# Minibinder mutations against YrbA

The target is the YrbA protein of a Gammaproteobacteria bacterium, or possibly one domain of it.

Target sequence: MSPEDVKKLIEDGVEGAEAIISGEGCSLEATIISDVFEGKSMLAEQKMVYATVNHLIQSGELHALGIKAYTQAEWDEQQGG

Starting minibinder, 76 residues: SPQEQMESEVKDLIMIMIGFYKSGDIEAVKELAREMIQDPKVARALKRLLREVEDPNHRGAAQEIAKIVEELIAQQ

This is the structural model for those sequences.
């Protein structure tokens, strides 16, 4: 299982998402950008993204995945001007 | 069942918190924990399931997260 596999699963499973995967080995971090997150709590965002990769966690192929979700506007602000 | 579904979701959220903890993002752990402990049923499941983490790769992080959760509950 590769970071590209994780990226594809998230992008296929979360409406309008772009996923940027970082980290090494079996403990990865995902940054997810989508306007589907507008108005959602952090809890709802985490559950939505985690559902796309839960089977990798259950199989042991992925030990942990930190998830940071942003709307496009939030992401643009993070990148600054 | 509703109880089993809730506990399955709590286990998933614990794995997310472990991911944040291992990456050093303690504030993200706290933010997620604060939302979870607002529901007493979820808070009880969270405390219990954190203590039940036995995987050596996760046990240390789970123990530290449990301390964070207990502190946050005490602040309510």
């Amino acid at each position: 299982m590769s970071p590209e596999d994780v990226k594809k699963l998230i992008e296929d499973g979360v409406e309008g998402a772009e996923a940027i995967i970082s980290g090494e080995g079996c403990s990865l971090e995902a940054t997810i950008i989508s306007d589907v997150f507008e108005g959602k709590s952090m809890l709802a965002e985490q559950k939505m993204v985690y559902a796309t990769v839960n089977h990798l966690i259950q199989s042991g192929e992925l030990h942990a995945l930190g998830i940071k979700a942003y709307t496009q506007a939030e992401w643009d602000e993070q990148q600054g001007g | 069942s509703p109880q089993e579904q809730m506990e399955s979701e709590v286990k998933d959220l614990i794995m997310i918190m472990i991911g944040f903890y291992k990456s050093g993002d303690i504030e993200a752990v706290k933010e997620l924990a604060r939302e979870m402990i607002q529901d007493p049923k979820v808070a009880r499941a969270l405390k219990r399931l954190l203590r039940e983490v036995e995987d050596p790769n996760h046990r240390g992080a789970a123990q530290e997260i449990a301390k964070i959760v207990e502190e946050l509950i005490a602040q309510q």

The site on the target spans helices (M42, L43, Q46, K47, Y50, N54, I57), strands (L28, E29, G66, I67, K68) and loops (C26, S27, H63, A64, L65). All structures and binding effects here are computed predictions, not measurements.

Each design is made from the best one so far, called the template, and compared with it. The first template is the starting sequence, which cannot be placed on the target with confidence.

## A28G

What A28G does, basically, is boost predicted binding by a wide margin. The binder now has a defined pose, although G28, in its helix 2, makes no lasting contact with the target. Removing the methyl group may let the helices settle differently or approach the target more closely, but the contacts do not show this. A28G is carried forward in the new template.

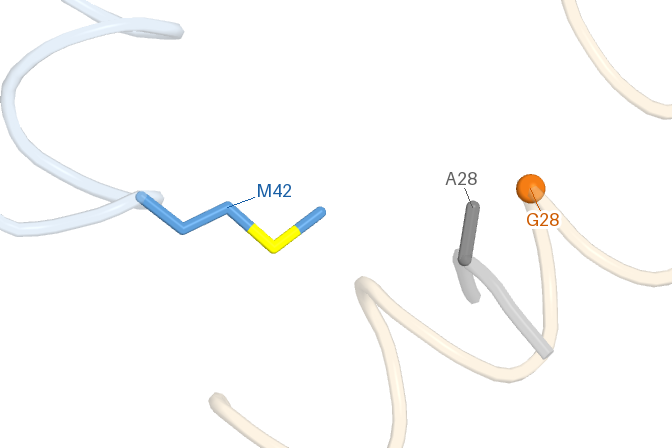
A28G near target M42, with the old side chain gray, the new one orange and target residues blue. Throughout, dashed lines are the polar contacts of just the one model drawn; the description keeps to bonds found in a majority of the models.

## I16H + E31F

Predicted affinity for the I16H + E31F variant drops sharply. In the template, I16 on helix 1 rests against target Q46, Y50, G66 and I67, while E31 on helix 2 meets target M42. The variant has no reliable pose. A polar ring may suit the surroundings of I16 poorly, though either mutation could be responsible.

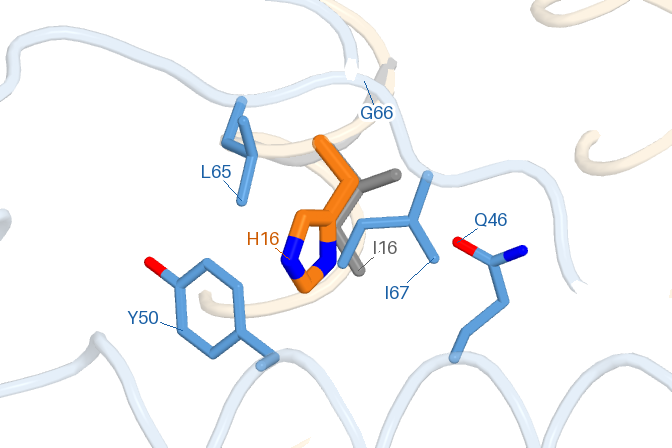
I16H laid onto the template's pose, with target Q46, Y50, G66 and I67.

## D12L

Against the target, the D12L form is predicted to perform far worse than the template. D12, on helix 1, lies against target Y50. Leucine keeps that contact and also reaches target K47, so lost packing is no explanation. The negative charge may matter near that lysine.

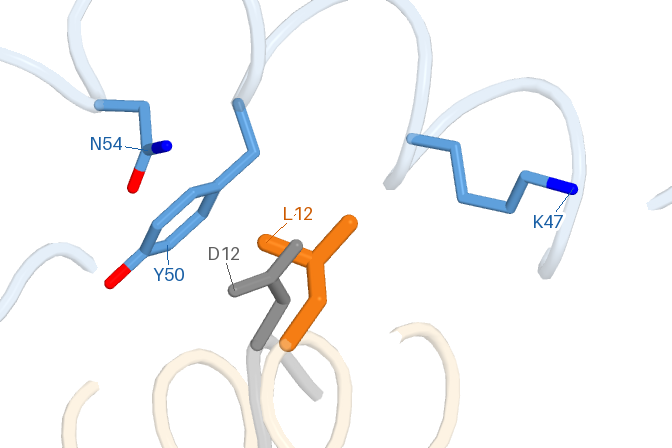
D12L with target K47, Y50 and N54.

## M36L

What M36L does is reduce predicted binding. M36, on helix 2, only grazes target L43, whereas leucine sits more firmly against it. The contacts do not explain why this design loses, and the template keeps its methionine.

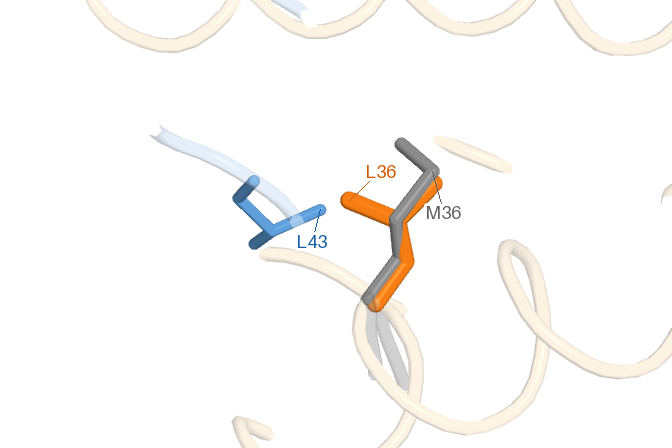
M36L beside target L43.

## L32R

Predicted affinity for the L32R variant falls steeply. L32, on helix 2, brushes target M42, L43 and Q46, and with arginine the binder's placement becomes uncertain. A long, charged side chain probably fits badly beside this largely nonpolar patch, or it may disturb the binder's own packing.

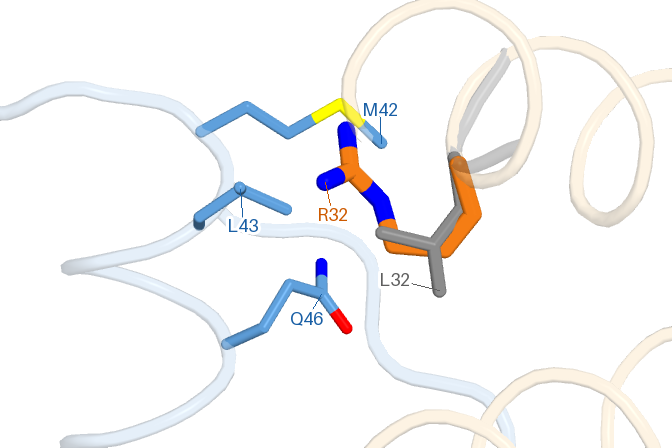
L32R laid onto the template's pose, with target M42, L43 and Q46.

## G19A

The G19A form is modelled to bind far less well than the template. G19, on helix 1, lightly touches target L28, A64, L65 and G66, and the alanine variant finds no dependable pose. The helix seems to pass so close to the target here that even a methyl group is too much.

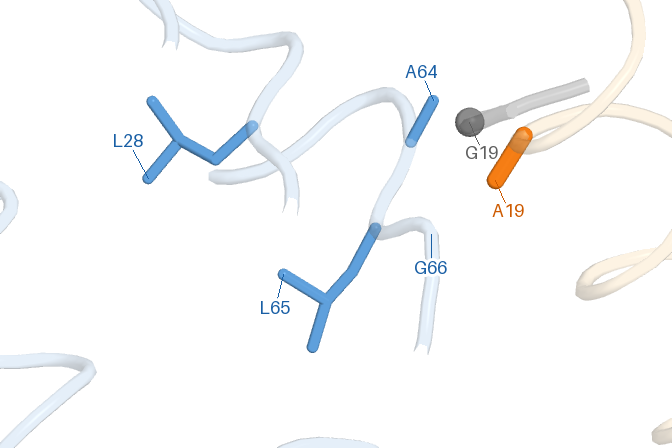
G19A with target L28, A64, L65 and G66.

## E9D

The effect of E9D is to improve predicted binding. On helix 1, either acid lies against target K47 and forms a salt bridge with it. Elsewhere, binder L13 gains contact with target Q46, and binder M36 with target L43, so the shorter side chain may let this template sit a little closer. E9D joins A28G in the template.

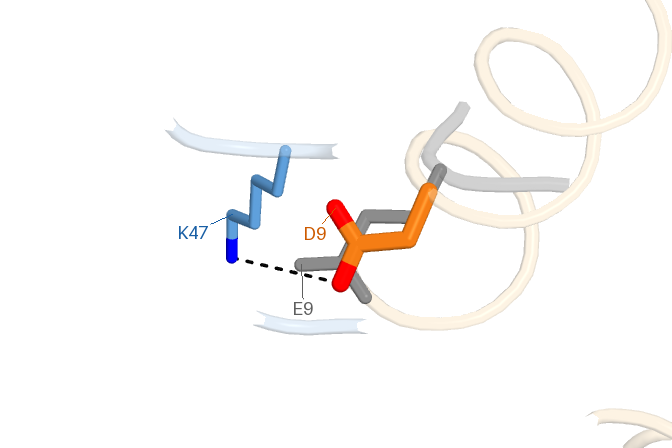
E9D beside target K47.

## D9Y + I16W

Predicted affinity for the D9Y + I16W variant goes far down, and no convincing pose remains. Tyrosine cannot replace the salt bridge from D9 to target K47, and tryptophan is probably too large for the space I16 fills among target Q46, Y50, G66 and I67. This design does not separate the two effects.

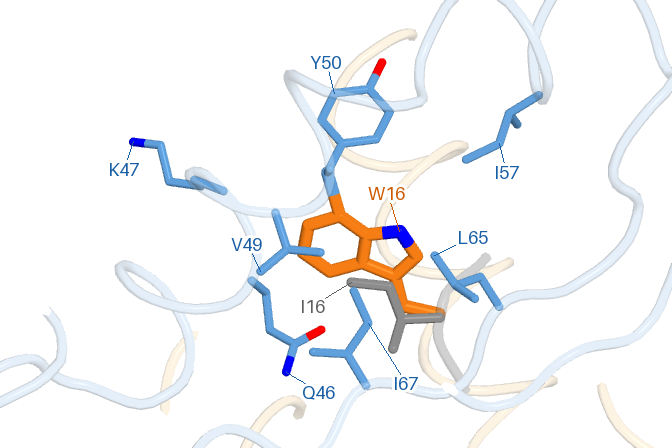
I16W with target residues including Q46, Y50, L65 and I67.

## S23G

Against the target, the S23G form is expected to do worse than the template. S23, at the end of helix 1, skims target S27, L28 and E29, while glycine holds no steady contact. The loss may reflect those light contacts, or glycine's tendency to loosen a helix.

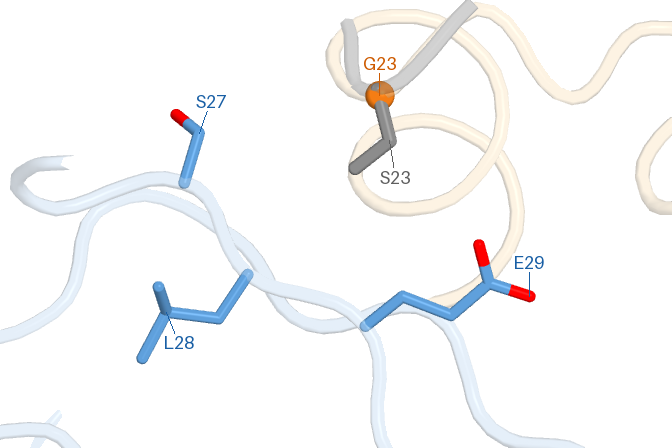
S23G with target S27, L28 and E29.

## I16T

What I16T does is greatly weaken predicted binding. Threonine trades isoleucine's packing against target Q46, Y50, G66 and I67 for a hydrogen bond to Q46. On helix 2, L32 gains contact with target M42 and M36 loses target L43. The hydrogen bond appears to be poor compensation for nonpolar bulk between the target's helix and strand.

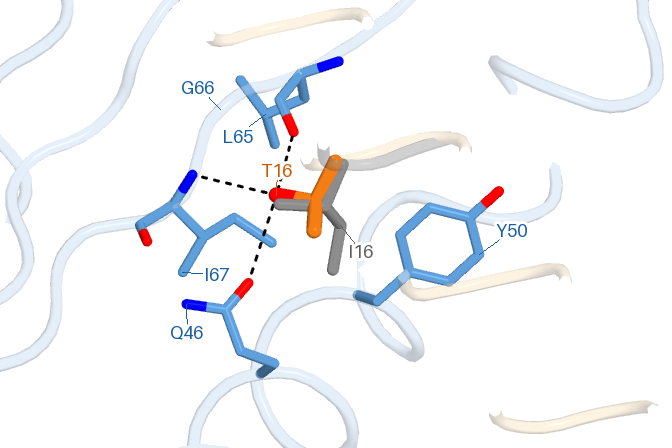
I16T with target Q46, Y50, G66 and I67.

## F20D

Computed affinity for the F20D variant is much lower. F20, on helix 1, lays its ring across target E29, G66, I67 and K68, and with aspartate the binder cannot be placed reliably. The mutation removes a broad packing surface and may also bring an acid too near target E29.

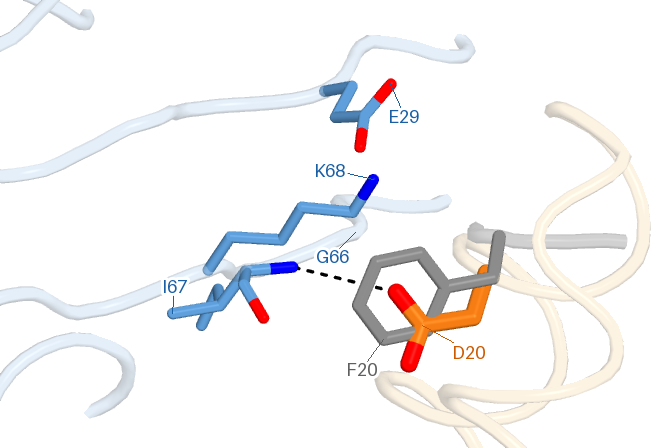
F20D with target E29, G66, I67 and K68.

## D9E + K22N

The D9E + K22N form is predicted to outperform the template. Position 9 returns to glutamate and keeps its salt bridge with target K47. Near the end of helix 1, K22 simply leans on target S27, whereas N22 hydrogen bonds to the backbone of target C26 and makes a backbone hydrogen bond with S27.

Binder S23 also gains a hydrogen bond to the target S27 backbone, and binder M15 and N57 reach target I57 and H63, respectively. Binder I18 and M36 lose their contacts with target A64 and L43. The new bonds to the loop are a plausible cause, but this comparison alone cannot credit either mutation. Both are kept, making the template A28G + K22N.

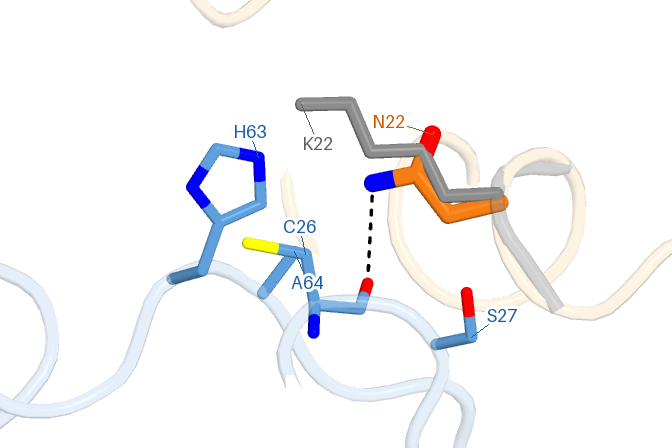
K22N with target C26, S27, H63 and A64.

## Q5D

What Q5D does, basically, is leave predicted binding about as it was. Q5, early in helix 1, only just reaches target K47, and aspartate makes no stable contact. The position appears peripheral, and the mutation is not kept.

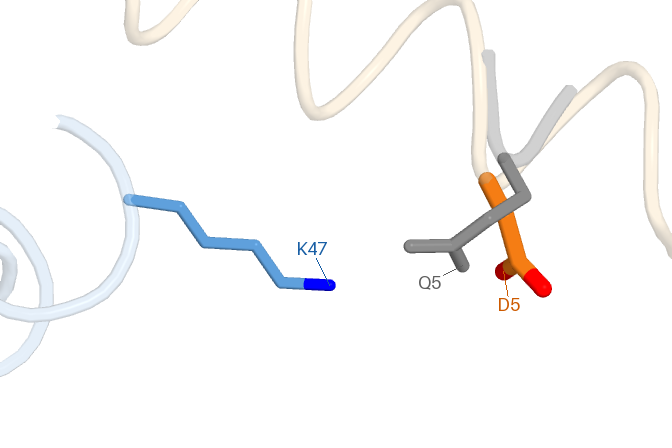
Q5D near target K47.

## D12S

Predicted affinity for the D12S variant drops a long way. Serine keeps the contact with target Y50 and adds hydrogen bonds to target N54 and Q58. Binder M15 gains target H63, and binder F20 gains target M42 and Q46, but binder E9, M15 and I16 lose packing against target K47, Y50 and G66, respectively. Since leucine also fares badly, aspartate may help seat helix 1 in a way neither neutral residue does.

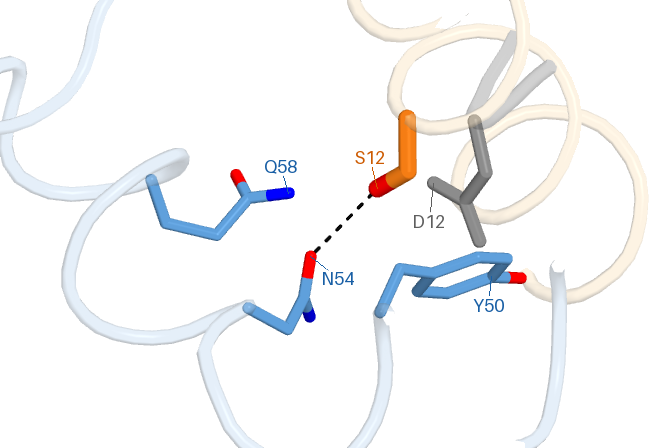
D12S with target Y50, N54 and Q58.

## E35K

The E35K form is predicted to perform roughly on a par with the template. E35, on helix 2, rests on target M42 and L43. Lysine keeps M42 and hydrogen bonds to the backbone of target I67, but the binder takes a different pose, so this is more than a local swap. The template retains E35.

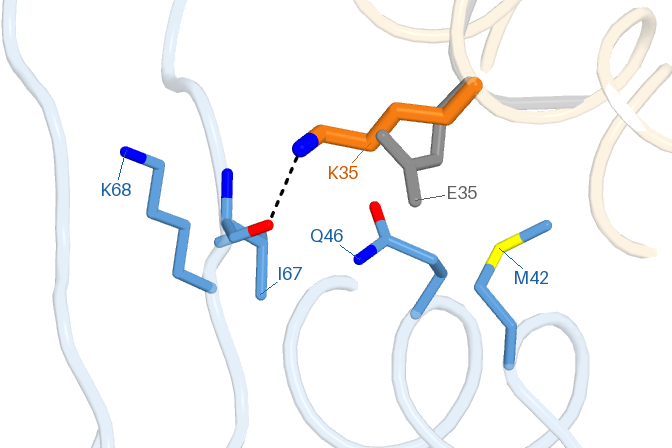
E35K with target M42, Q46, I67 and K68, the old binder laid onto the new pose.

## I16S + H58Y

Together, I16S + H58Y cut predicted binding severely. S16 still touches target Y50, but replaces isoleucine's other packing with hydrogen bonds to target Q46 and the I67 backbone. In a binder loop, H58 packs against target H63 and bonds to its backbone, while Y58 instead meets target C26 and bonds to the A64 backbone.

Binder D12 gains a hydrogen bond to target N54, binder M15 and I18 reach target A64, and binder N57 loses target H63. The result for I16T suggests that lost bulk at position 16 matters, though H58Y may contribute.

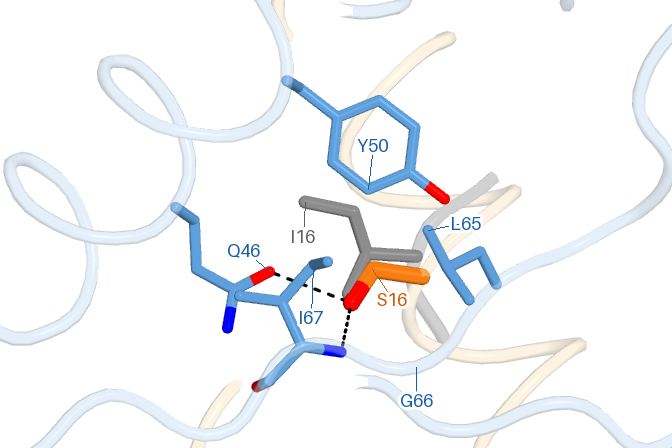
I16S with target Q46, Y50, G66 and I67.

## E9D with N22 present

Predicted affinity for the E9D variant stays about the same on this template, which keeps E9. The salt bridge to target K47 persists, and binder M36 regains target L43. This design differs from the earlier A28G + E9D template only by K22N, which points to K22N as the source of the gain from D9E + K22N.

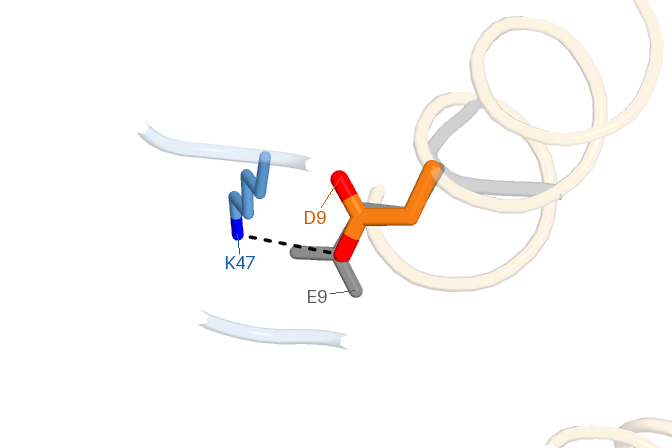
E9D next to target K47.

## G19V + S23R

Against the target, the G19V + S23R form is predicted to perform far worse than the template. Where glycine makes only glancing contact, V19 presses on target I57, A64 and L65, with a backbone-to-backbone hydrogen bond to L65. R23 keeps serine's bond to the target L28 backbone but loses the one to S27, while packing against target L28 and A64 and forming a salt bridge with E29.

The pose shifts. Binder F20 gains target L65 and binder N22 packs and bonds with target H63, but binder M15 loses target I57, and binder I16 loses target G66 and I67. Bulk at position 19 may push the helix out of place, consistent with G19A, although the share due to S23R is unknown.

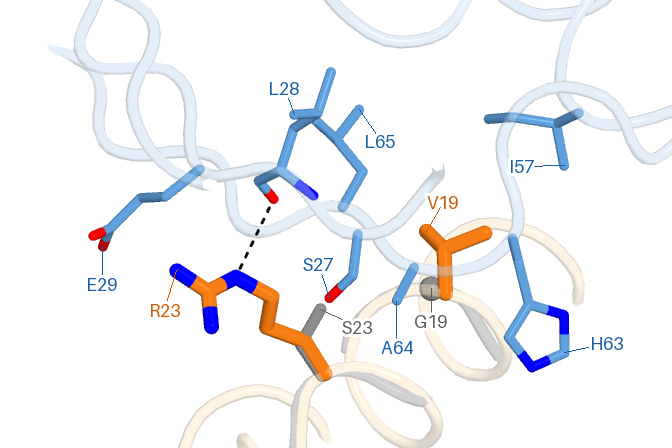
G19V + S23R with target L28, E29, I57, A64 and L65, the old binder laid onto the new pose.

## F20R

What F20R does is sharply reduce predicted binding. The ring that covers target E29, G66, I67 and K68 is gone, and no trustworthy pose emerges, even though arginine could in principle pair with E29. With both charges disfavored, this position probably depends on a flat, nonpolar side chain.

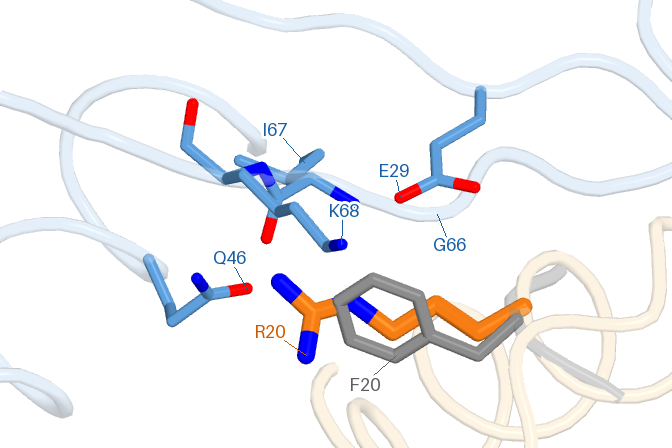
F20R laid onto the template's pose, with target E29, G66, I67 and K68.

## A28G + K22N and what the target wants

The best design overall is A28G + K22N, with a confidently modelled interface and far better predicted binding than the start.

Final sequence: SPQEQMESEVKDLIMIMIGFYNSGDIEGVKELAREMIQDPKVARALKRLLREVEDPNHRGAAQEIAKIVEELIAQQ

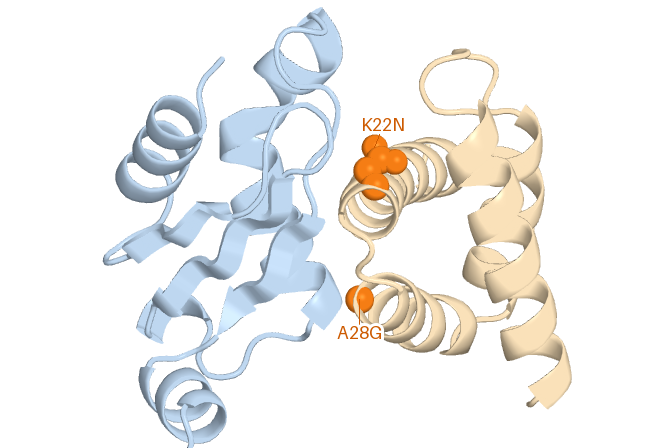
The final complex, with the target pale blue, the binder pale orange and side chains that differ from the start as orange spheres.

The predictions favor an interface carried by binder helix 1. Its nonpolar center is I16 between the target's helix and strand, F20 across the strands, M15 on target Y50 and I57, and L13 on target L43. Glycine is preferred at binder positions 19 and 28.

Polar residues flank this center. On one side, either acid at position 9 pairs with target K47, and aspartate is favored at 12, beside target Y50. On the other, N22 and S23 hydrogen bond along the target backbone from C26 to L28. In the binder's loops, D25 forms a salt bridge with target K68 despite the like charge of target E29 nearby, and N57 and H58 meet target H63. Helix 2 does best keeping L32 and M36, while binder positions 5 and 35 tolerate the mutations tried.

The predictions disfavor a small polar residue at 16, charge at 20 or 32, and added bulk at 19. Extra hydrogen bonds or salt bridges are not expected to help when they come at the cost of the central packing.